Client: The target is a putative bacteriophage protein from Morganellaceae.
Target sequence: MSIAQDEFLLSAENILKNSTGEVCIRNSISRAYYNIYHSVTSVVKRVPEVDKNGNRLNLGVHARLIRYLEGDAYIDLSLDKKLLHKLAYSMKWTKSEREDADYHLARNIQKLKATQIIKEAERVNAWVAVLQNEQKGNKKTGS
Starting minibinder: QKKIRLKDFLEDLFYDYEDLRKKLAKIFEKKYGISERDFRFFLYYFQLYIDDDDEKEYTEEEAFEIIIKMIKKVIKAQ

The predicted pose of the binder on its target:
């Protein structure tokens, strides 16, 4: 895990512990999501801009990463399919909660939601560590 | 016939069985008035409180019945 990834998660945890209201909870959620995103991109460094048929994907980079994790990333990267699918769903639902926290929810974001997303960032970091070890093993065989 | 720990079933339902989870969420919304998002948070919430050392295994039907009972306790019921 890079220093930047650790900073996002530590920041989220510190903000939540020192919560002064709904703004702090929203900031905690956003920082935990960015930990998740950066942790995933440490394993998936290139995100396709076109589908299998050559059609350009009209999606932002986060959505294209999710689609890739749901699809052919396991083939292209020679990584565990089930873990990549878990990463895809983790990004999908936490991205949705970040969007609600930043733009759509009134003041009623509960500390429980922030706690769940911080916990998910911890799970993602653990799954990424497994995938990073798998990547090291693939390099040792010299494909 | 297949048995699974409740924690593993909740994890599979949350991450891997999207179609089943969505169908169940619609049933719960119609019957009990909880949204798909709240249903998802209940599944996550229950994962946090199930003992990691609990080795009891259940069929999928038994696990589902336990989850229904847990959700009913949380959403009811005045």
């Amino acid at each position: 895990m890079s220093i930047a990834q650790d900073e996002f998660l530590l920041s989220a945890e510190n903000i939540l512990k020192n919560s002064t209201g709904e703004v702090c909870i929203r900031n905690s959620i956003s920082r935990a999501y960015y930990n998740i995103y950066h942790s995933v991109t440490s394993v998936v460094k290139r995100v396709p801009e076109v589908d299998k048929n050559g059609n350009r994907l009209n999606l932002g980079v986060h959505a294209r990463l999710i689609r890739y994790l749901e699809g052919d990333a396991y083939i292209d990267l020679s990584l565990d399919k089930k873990l990549l699918h878990k990463l895809a769903y983790s990004m999908k639902w936490t991205k949705s909660e970040r969007e609600d926290a930043d733009y759509h929810l009134a003041r009623n974001i509960q500390k429980l939601k922030a706690t769940q997303i911080i916990k998910e960032a911890e799970r993602v970091n653990a799954w990424v560590a497994v995938l990073q070890n798998e990547q090291k093993g693939n390099k040792k065989t010299g494909s | 016939q297949k048995k699974i720990r409740l924690k593993d079933f909740l994890e599979d339902l949350f991450y891997d069985y999207e179609d089943l989870r969505k169908k169940l969420a619609k049933i719960f919304e119609k019957k009990y008035g909880i949204s798909e998002r709240d249903f998802r948070f209940f599944l996550y919430y229950f994962q946090l409180y199930i003992d990691d050392d609990d080795e009891k295994e259940y069929t999928e039907e038994e696990a589902f019945e336990i989850i229904i009972k847990m959700i009913k306790k949380v959403i009811k019921a005045q």

Consultant: All the structures and binding effects discussed here are computed predictions, and none is a measurement.

Client: What does E11D/R40D do to the binder?

Consultant: It is predicted to destabilize the complex relative to the starting design. The pair shortens an acidic side chain in the binder's first helix and reverses a charge in its third. Neither design docks in a reliable position, so no particular contact can explain the difference.

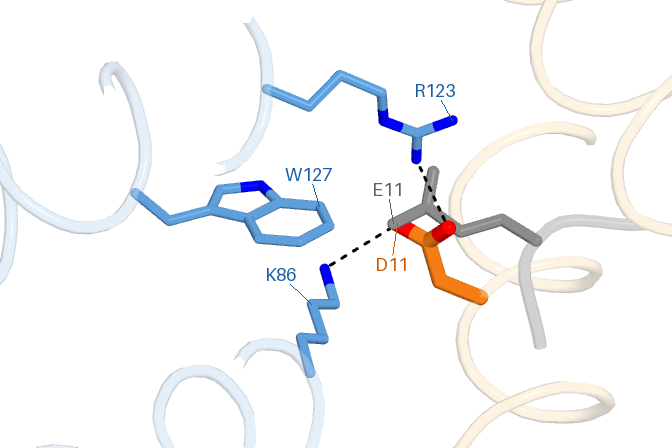
Binder mutation E11D near target K86, R123 and W127, with the old side chain gray, the new one orange and target residues blue. Dashes in these pictures mark polar contacts in a single prediction; a bond that most other predictions lack is treated as absent in the text.

Client: What about E18D/R37Q?

Consultant: This mutant is also predicted to destabilize the complex. E18D pulls a negative charge closer to the second helix, while R37Q removes a positive charge from the third. Placement on the target is uncertain both before and after, leaving the cause open.

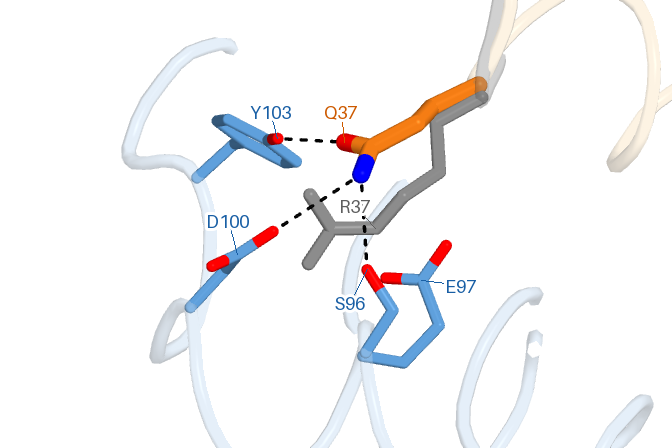
R37Q near target S96, E97, D100 and Y103, with the old binder superimposed on the new pose.

Client: And F14L/R21K?

Consultant: The prediction is a less stable complex than the starting design forms. The first helix loses an aromatic ring, and the second swaps one positive side chain for another. There are still no trustworthy contacts to compare.

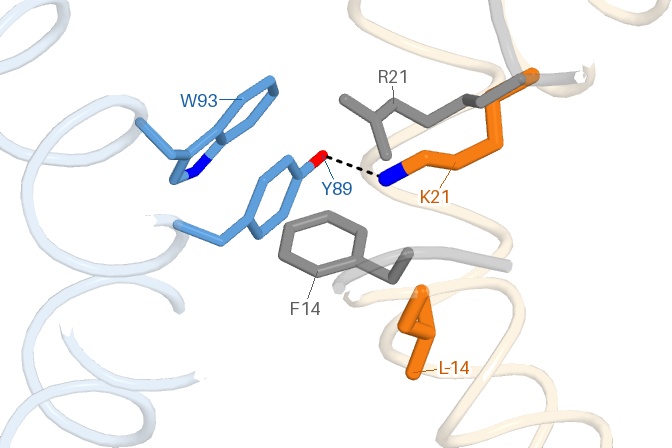
F14L and R21K beside target Y89 and W93.

Client: How does D16N fare?

Consultant: It is predicted to destabilize the complex. Asparagine keeps roughly the size of this first-helix aspartate and stays polar, but drops the charge. That does not settle the binder into a dependable pose.

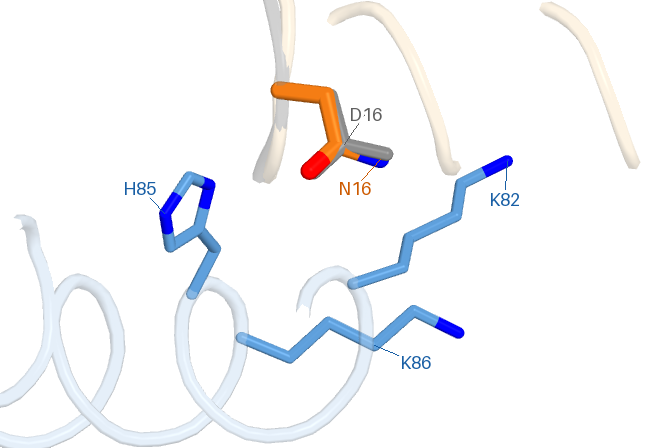
D16N with target K82, H85 and K86.

Client: What happens with E11D/R40K?

Consultant: Predicted stability falls below that of the starting design. Both charges are preserved this time, on a shorter acid and a lysine. The docking remains ambiguous, and neither mutation can be singled out as the cause.

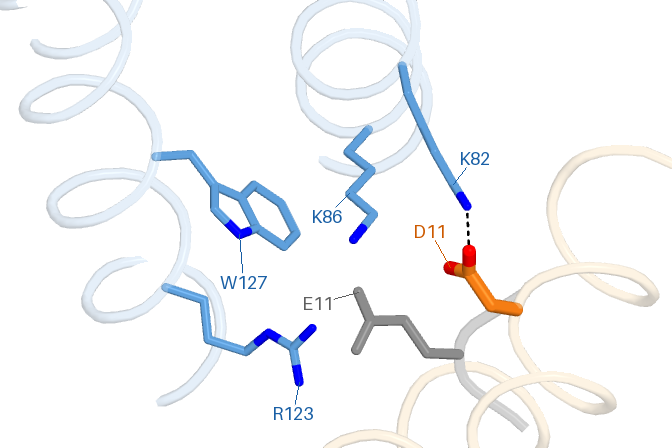
E11D among target K82, K86, R123 and W127.

Client: What is the effect of Y44V?

Consultant: It is predicted to destabilize the complex. A large ring and its hydroxyl give way to a small, branched side chain that is generally less comfortable in a helix. That could matter in the binder's third helix, though the pose is too uncertain to say.

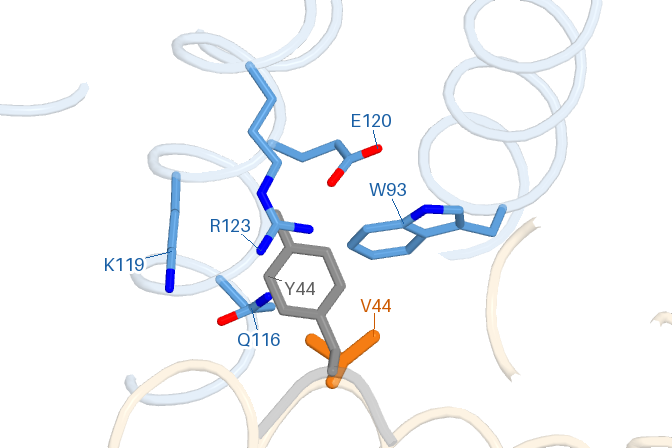
Y44V with target W93, Q116, K119, E120 and R123.

Client: How about E11K/E18R?

Consultant: Turning both glutamates positive is predicted to destabilize the complex. It shifts the charge of the first two helices considerably, but without a credible pose I cannot point to any specific repulsion. The starting sequence remains the best design so far.

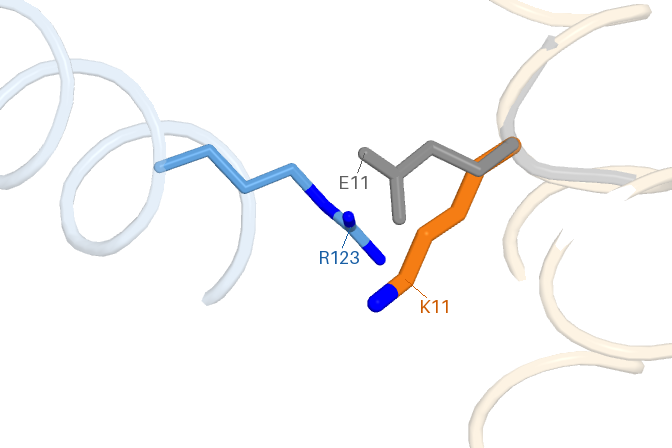
E11K near target R123, with the old binder overlaid on the new pose.

Client: What does R40I do?

Consultant: It is predicted to stabilize the complex, and the binder now has a well-defined pose. In the third helix, I40 rests against target W93. A compact hydrophobic side chain probably suits that broad ring better than a charged one, which fits the earlier mutants carrying aspartate or lysine here, although both also had E11D. With R40I, this becomes the best design so far.

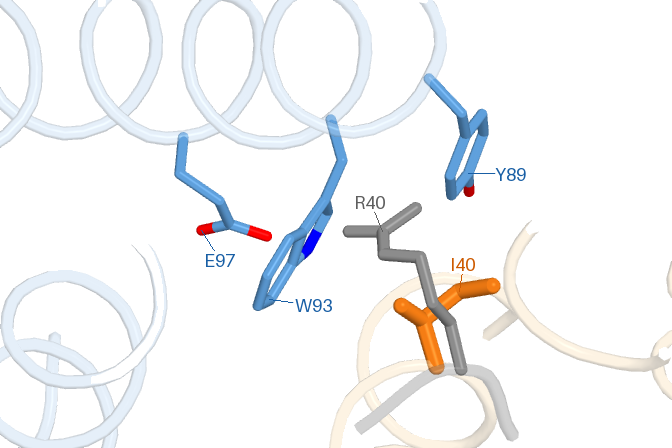
R40I beside target Y89, W93 and E97.

Client: Building on that, what about Y15E/Y44H?

Consultant: The pair is predicted to destabilize the complex severely, and the defined pose disappears. In the R40I design, binder Y15 lies against target K86, Y89, E120, R123 and W127, hydrogen bonding to E120 and R123. Binder Y44 contacts target W93, Q116 and E120, and hydrogen bonds to both the side chain and backbone of E120. Glutamate and histidine probably cannot reproduce that mix of broad packing and polar reach, though their separate effects are unknown.

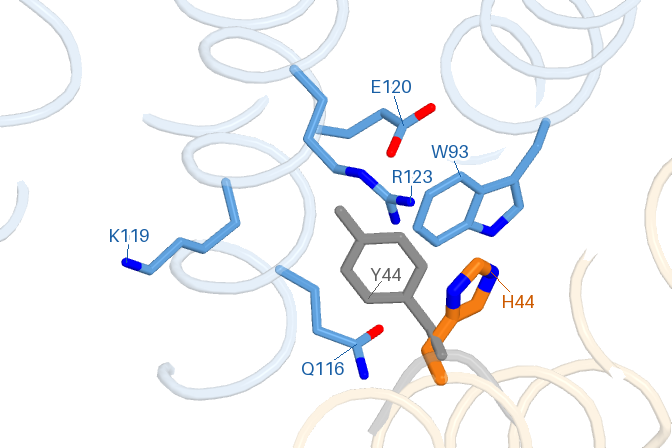
Y44H laid onto the earlier design's pose, with target W93, Q116, K119, E120 and R123.

Client: And R21Y?

Consultant: A large destabilization is predicted. Binder R21, in the second helix, both lies along target Y89 and hydrogen bonds to it. With tyrosine there, the binder has no reliable placement. A rigid ring may be unable to make both interactions as a long, flexible arginine does.

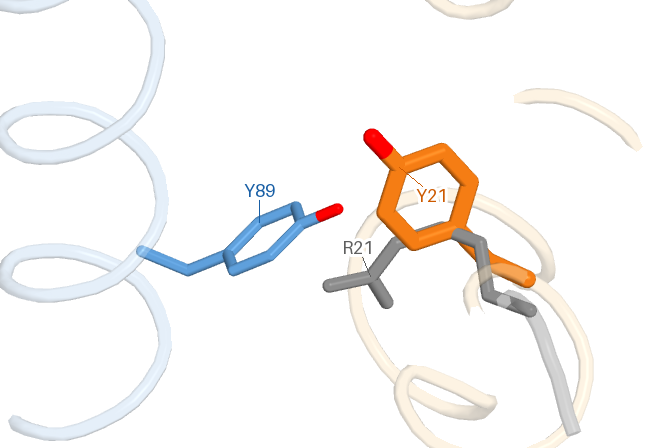
R21Y next to target Y89.

Client: What comes of E11W/R21M?

Consultant: This mutant is predicted to destabilize the complex sharply, again leaving the pose uncertain. Binder E11 had packed against target K86 and formed a salt bridge with it, which neutral tryptophan cannot do. Methionine keeps a flexible chain at position 21 but lacks the group arginine uses to hydrogen bond to target Y89. Either loss could contribute.

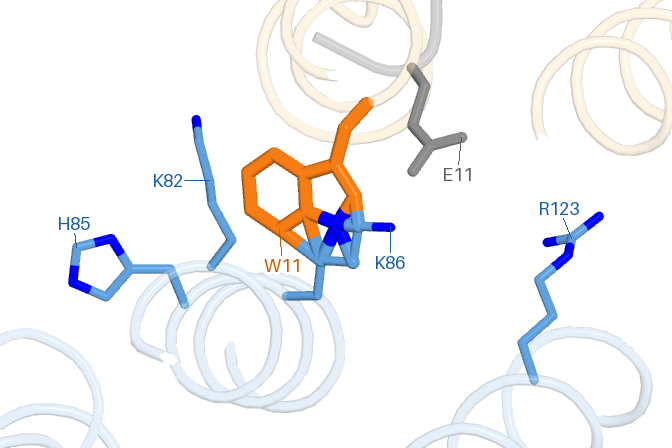
E11W with target K82, H85, K86 and R123.

Client: What about F14L without R21K?

Consultant: Compared with the best design so far, it is predicted to destabilize the complex greatly. Binder F14 sits against target Y89 and W93, whereas the leucine mutant finds no convincing pose. Hydrophobicity alone seems insufficient, and these two aromatic residues may need the flat face of a phenyl ring.

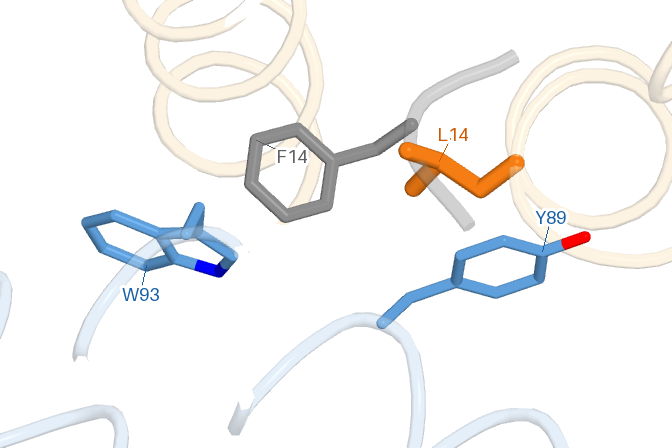
F14L beside target Y89 and W93.

Client: How does Y44F compare?

Consultant: Predicted stability drops steeply, and the docking becomes unreliable. Phenylalanine retains the ring that met target W93 and Q116, and lacks only the hydroxyl. That points to hydrogen bonding with target E120 as important. Valine and histidine would not put a hydroxyl in that spot either, so the design stays with Y44.

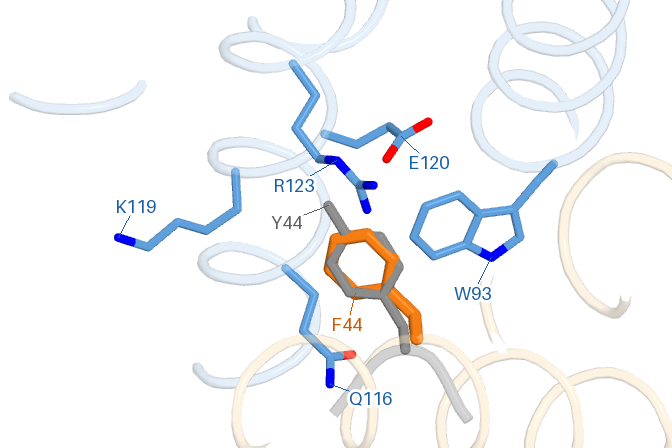
Y44F among target W93, Q116, K119, E120 and R123.

Client: What does Y45S do next door?

Consultant: It is predicted to stabilize the complex. Binder Y45 only grazes target Q116, while serine forms a hydrogen bond with it. The large ring apparently adds little here, and a short polar side chain seems better placed to meet the glutamine's amide. Y45S joins R40I in the best design so far.

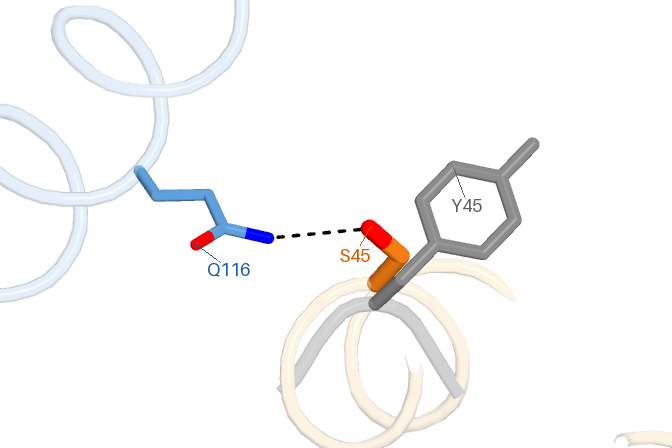
Y45S next to target Q116.

Client: And F14Y?

Consultant: The added hydroxyl is predicted to destabilize the complex heavily. In place of F14's packing against target Y89 and W93, there is no dependable pose. The hydroxyl may crowd the site or become buried without a suitable partner. Taken with F14L, this suggests a snug fit for a ring that is both flat and nonpolar.

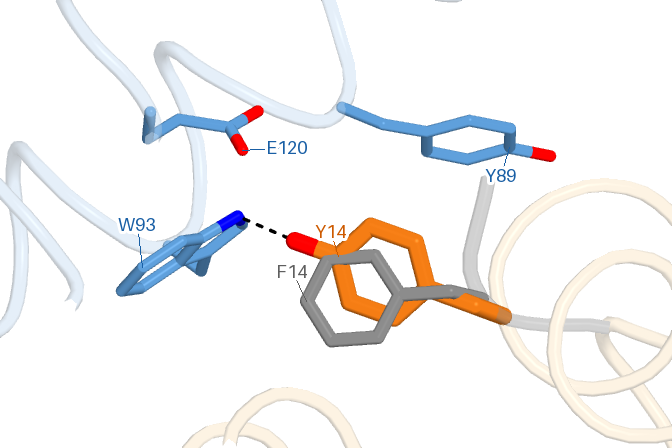
F14Y with target Y89, W93 and E120.

Client: What happens with D16L/D53N?

Consultant: Together they are predicted to stabilize the complex substantially. Binder D16 had a salt bridge to target K82 and a hydrogen bond to target H85. L16 instead nestles against both, and against target K86. Lysines have long hydrocarbon stems, so even a positively charged patch can accommodate a leucine. Elsewhere, binder D12 gains a salt bridge to target K86 and binder Y15 reaches target S90, while the backbone of binder F41 loses its hydrogen bond to target Q116.

Position 53 lies in a loop and makes no persistent target contact either way. The new packing is therefore the likelier explanation, especially as removing the charge with D16N did not help the starting design, but no mutant isolates D16L. Both mutations carry forward.

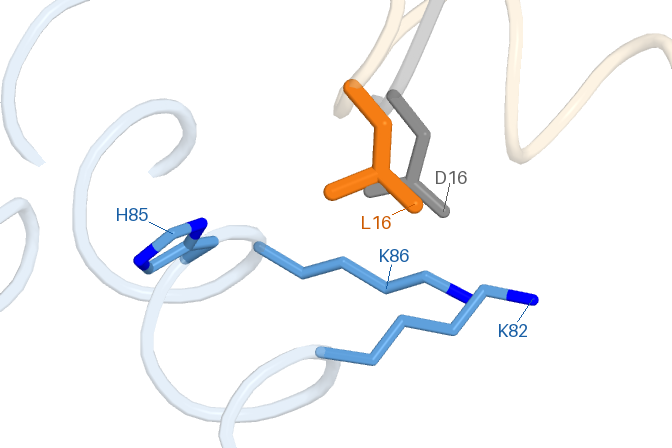
D16L with target K82, H85 and K86.

Client: What about Y15A/R21W?

Consultant: A major destabilization of the complex is predicted, with no clear pose remaining. Alanine cannot span the target surface that binder Y15 covers, from K86, Y89 and S90 to E120, R123 and W127, or hydrogen bond to E120 and R123. Tryptophan also replaces the arginine lying against target Y89. Since R21Y alone was very costly, the loss of Y15 need not be the whole explanation.

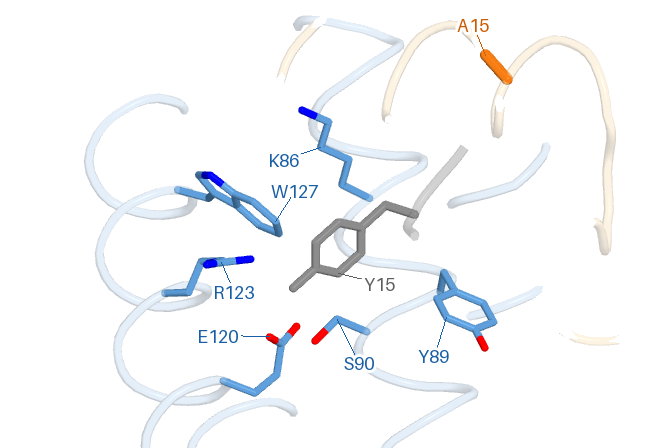
Y15A superimposed on the earlier design's pose, with target K86, Y89, S90, E120, R123 and W127.

Client: How does F9Y/I75V fare?

Consultant: It is predicted to stabilize the complex, so both mutations are kept. Neither position, in the binder's first and fourth helices, touches the target consistently before or after. The backbone of binder F41 regains its hydrogen bond to target Q116, while binder D12 loses salt bridges to target K82 and K86. A subtle shift in the binder's helices is possible, but the contacts do not really explain the gain.

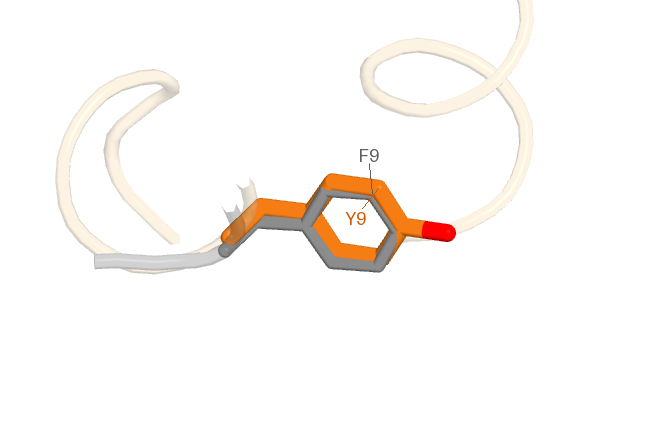
F9Y, with no target residue close enough to be drawn.

Client: Which design is best overall?

Consultant: The one combining F9Y/D16L/R40I/Y45S/D53N/I75V. It is predicted to form a far more stable complex than the starting design, with a confidently modelled interface.
Final sequence: QKKIRLKDYLEDLFYLYEDLRKKLAKIFEKKYGISERDFIFFLYSFQLYIDDNDEKEYTEEEAFEIIIKMIKKVVKAQ

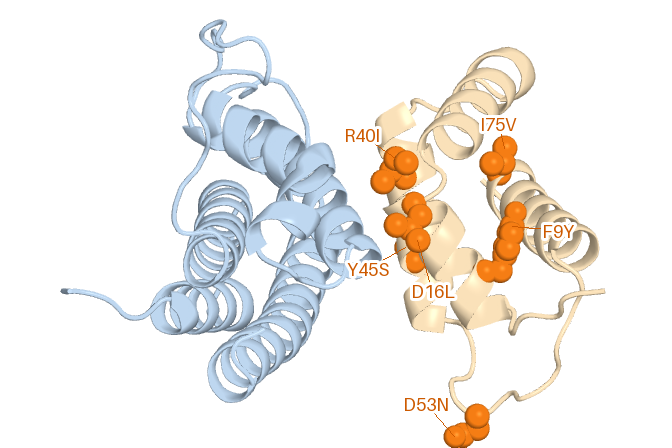
The whole final complex, with the target pale blue, the binder pale orange and side chains that differ from the start as orange spheres.

Client: What does this target want from a binder?

Consultant: The predictions favor nonpolar packing against target Y89 and W93, supplied by phenylalanine at binder position 14 and isoleucine at 40. They favor tyrosines at binder positions 15 and 44, whose rings cover the surface while their hydroxyls can reach target E120 and, for Y15, R123. The evidence is most direct at 44, since Y15 was only changed alongside other residues. Arginine is preferred at 21, against target Y89.

Around that core, the predictions favor a small polar serine at binder position 45 for target Q116 and, less certainly, leucine at 16 for target K82, H85 and K86 and glutamate at 11 for K86. The model also pairs binder E18 with target K92 and binder R37 with target E97, although each sits near a like charge, target E70 and R107 respectively. Binder F41 packs against target L112, K113 and Q116, binder Q47 hydrogen bonds to target R123, and binder L48 touches target K119, but those three positions are untested.

In the binder, the predictions argue against a charge at 40, a bulky ring at 21 or 45, and replacing either interface tyrosine. Even conservative swaps in the core look costly: they favor keeping the hydroxyl on residue 44 and leaving it off residue 14.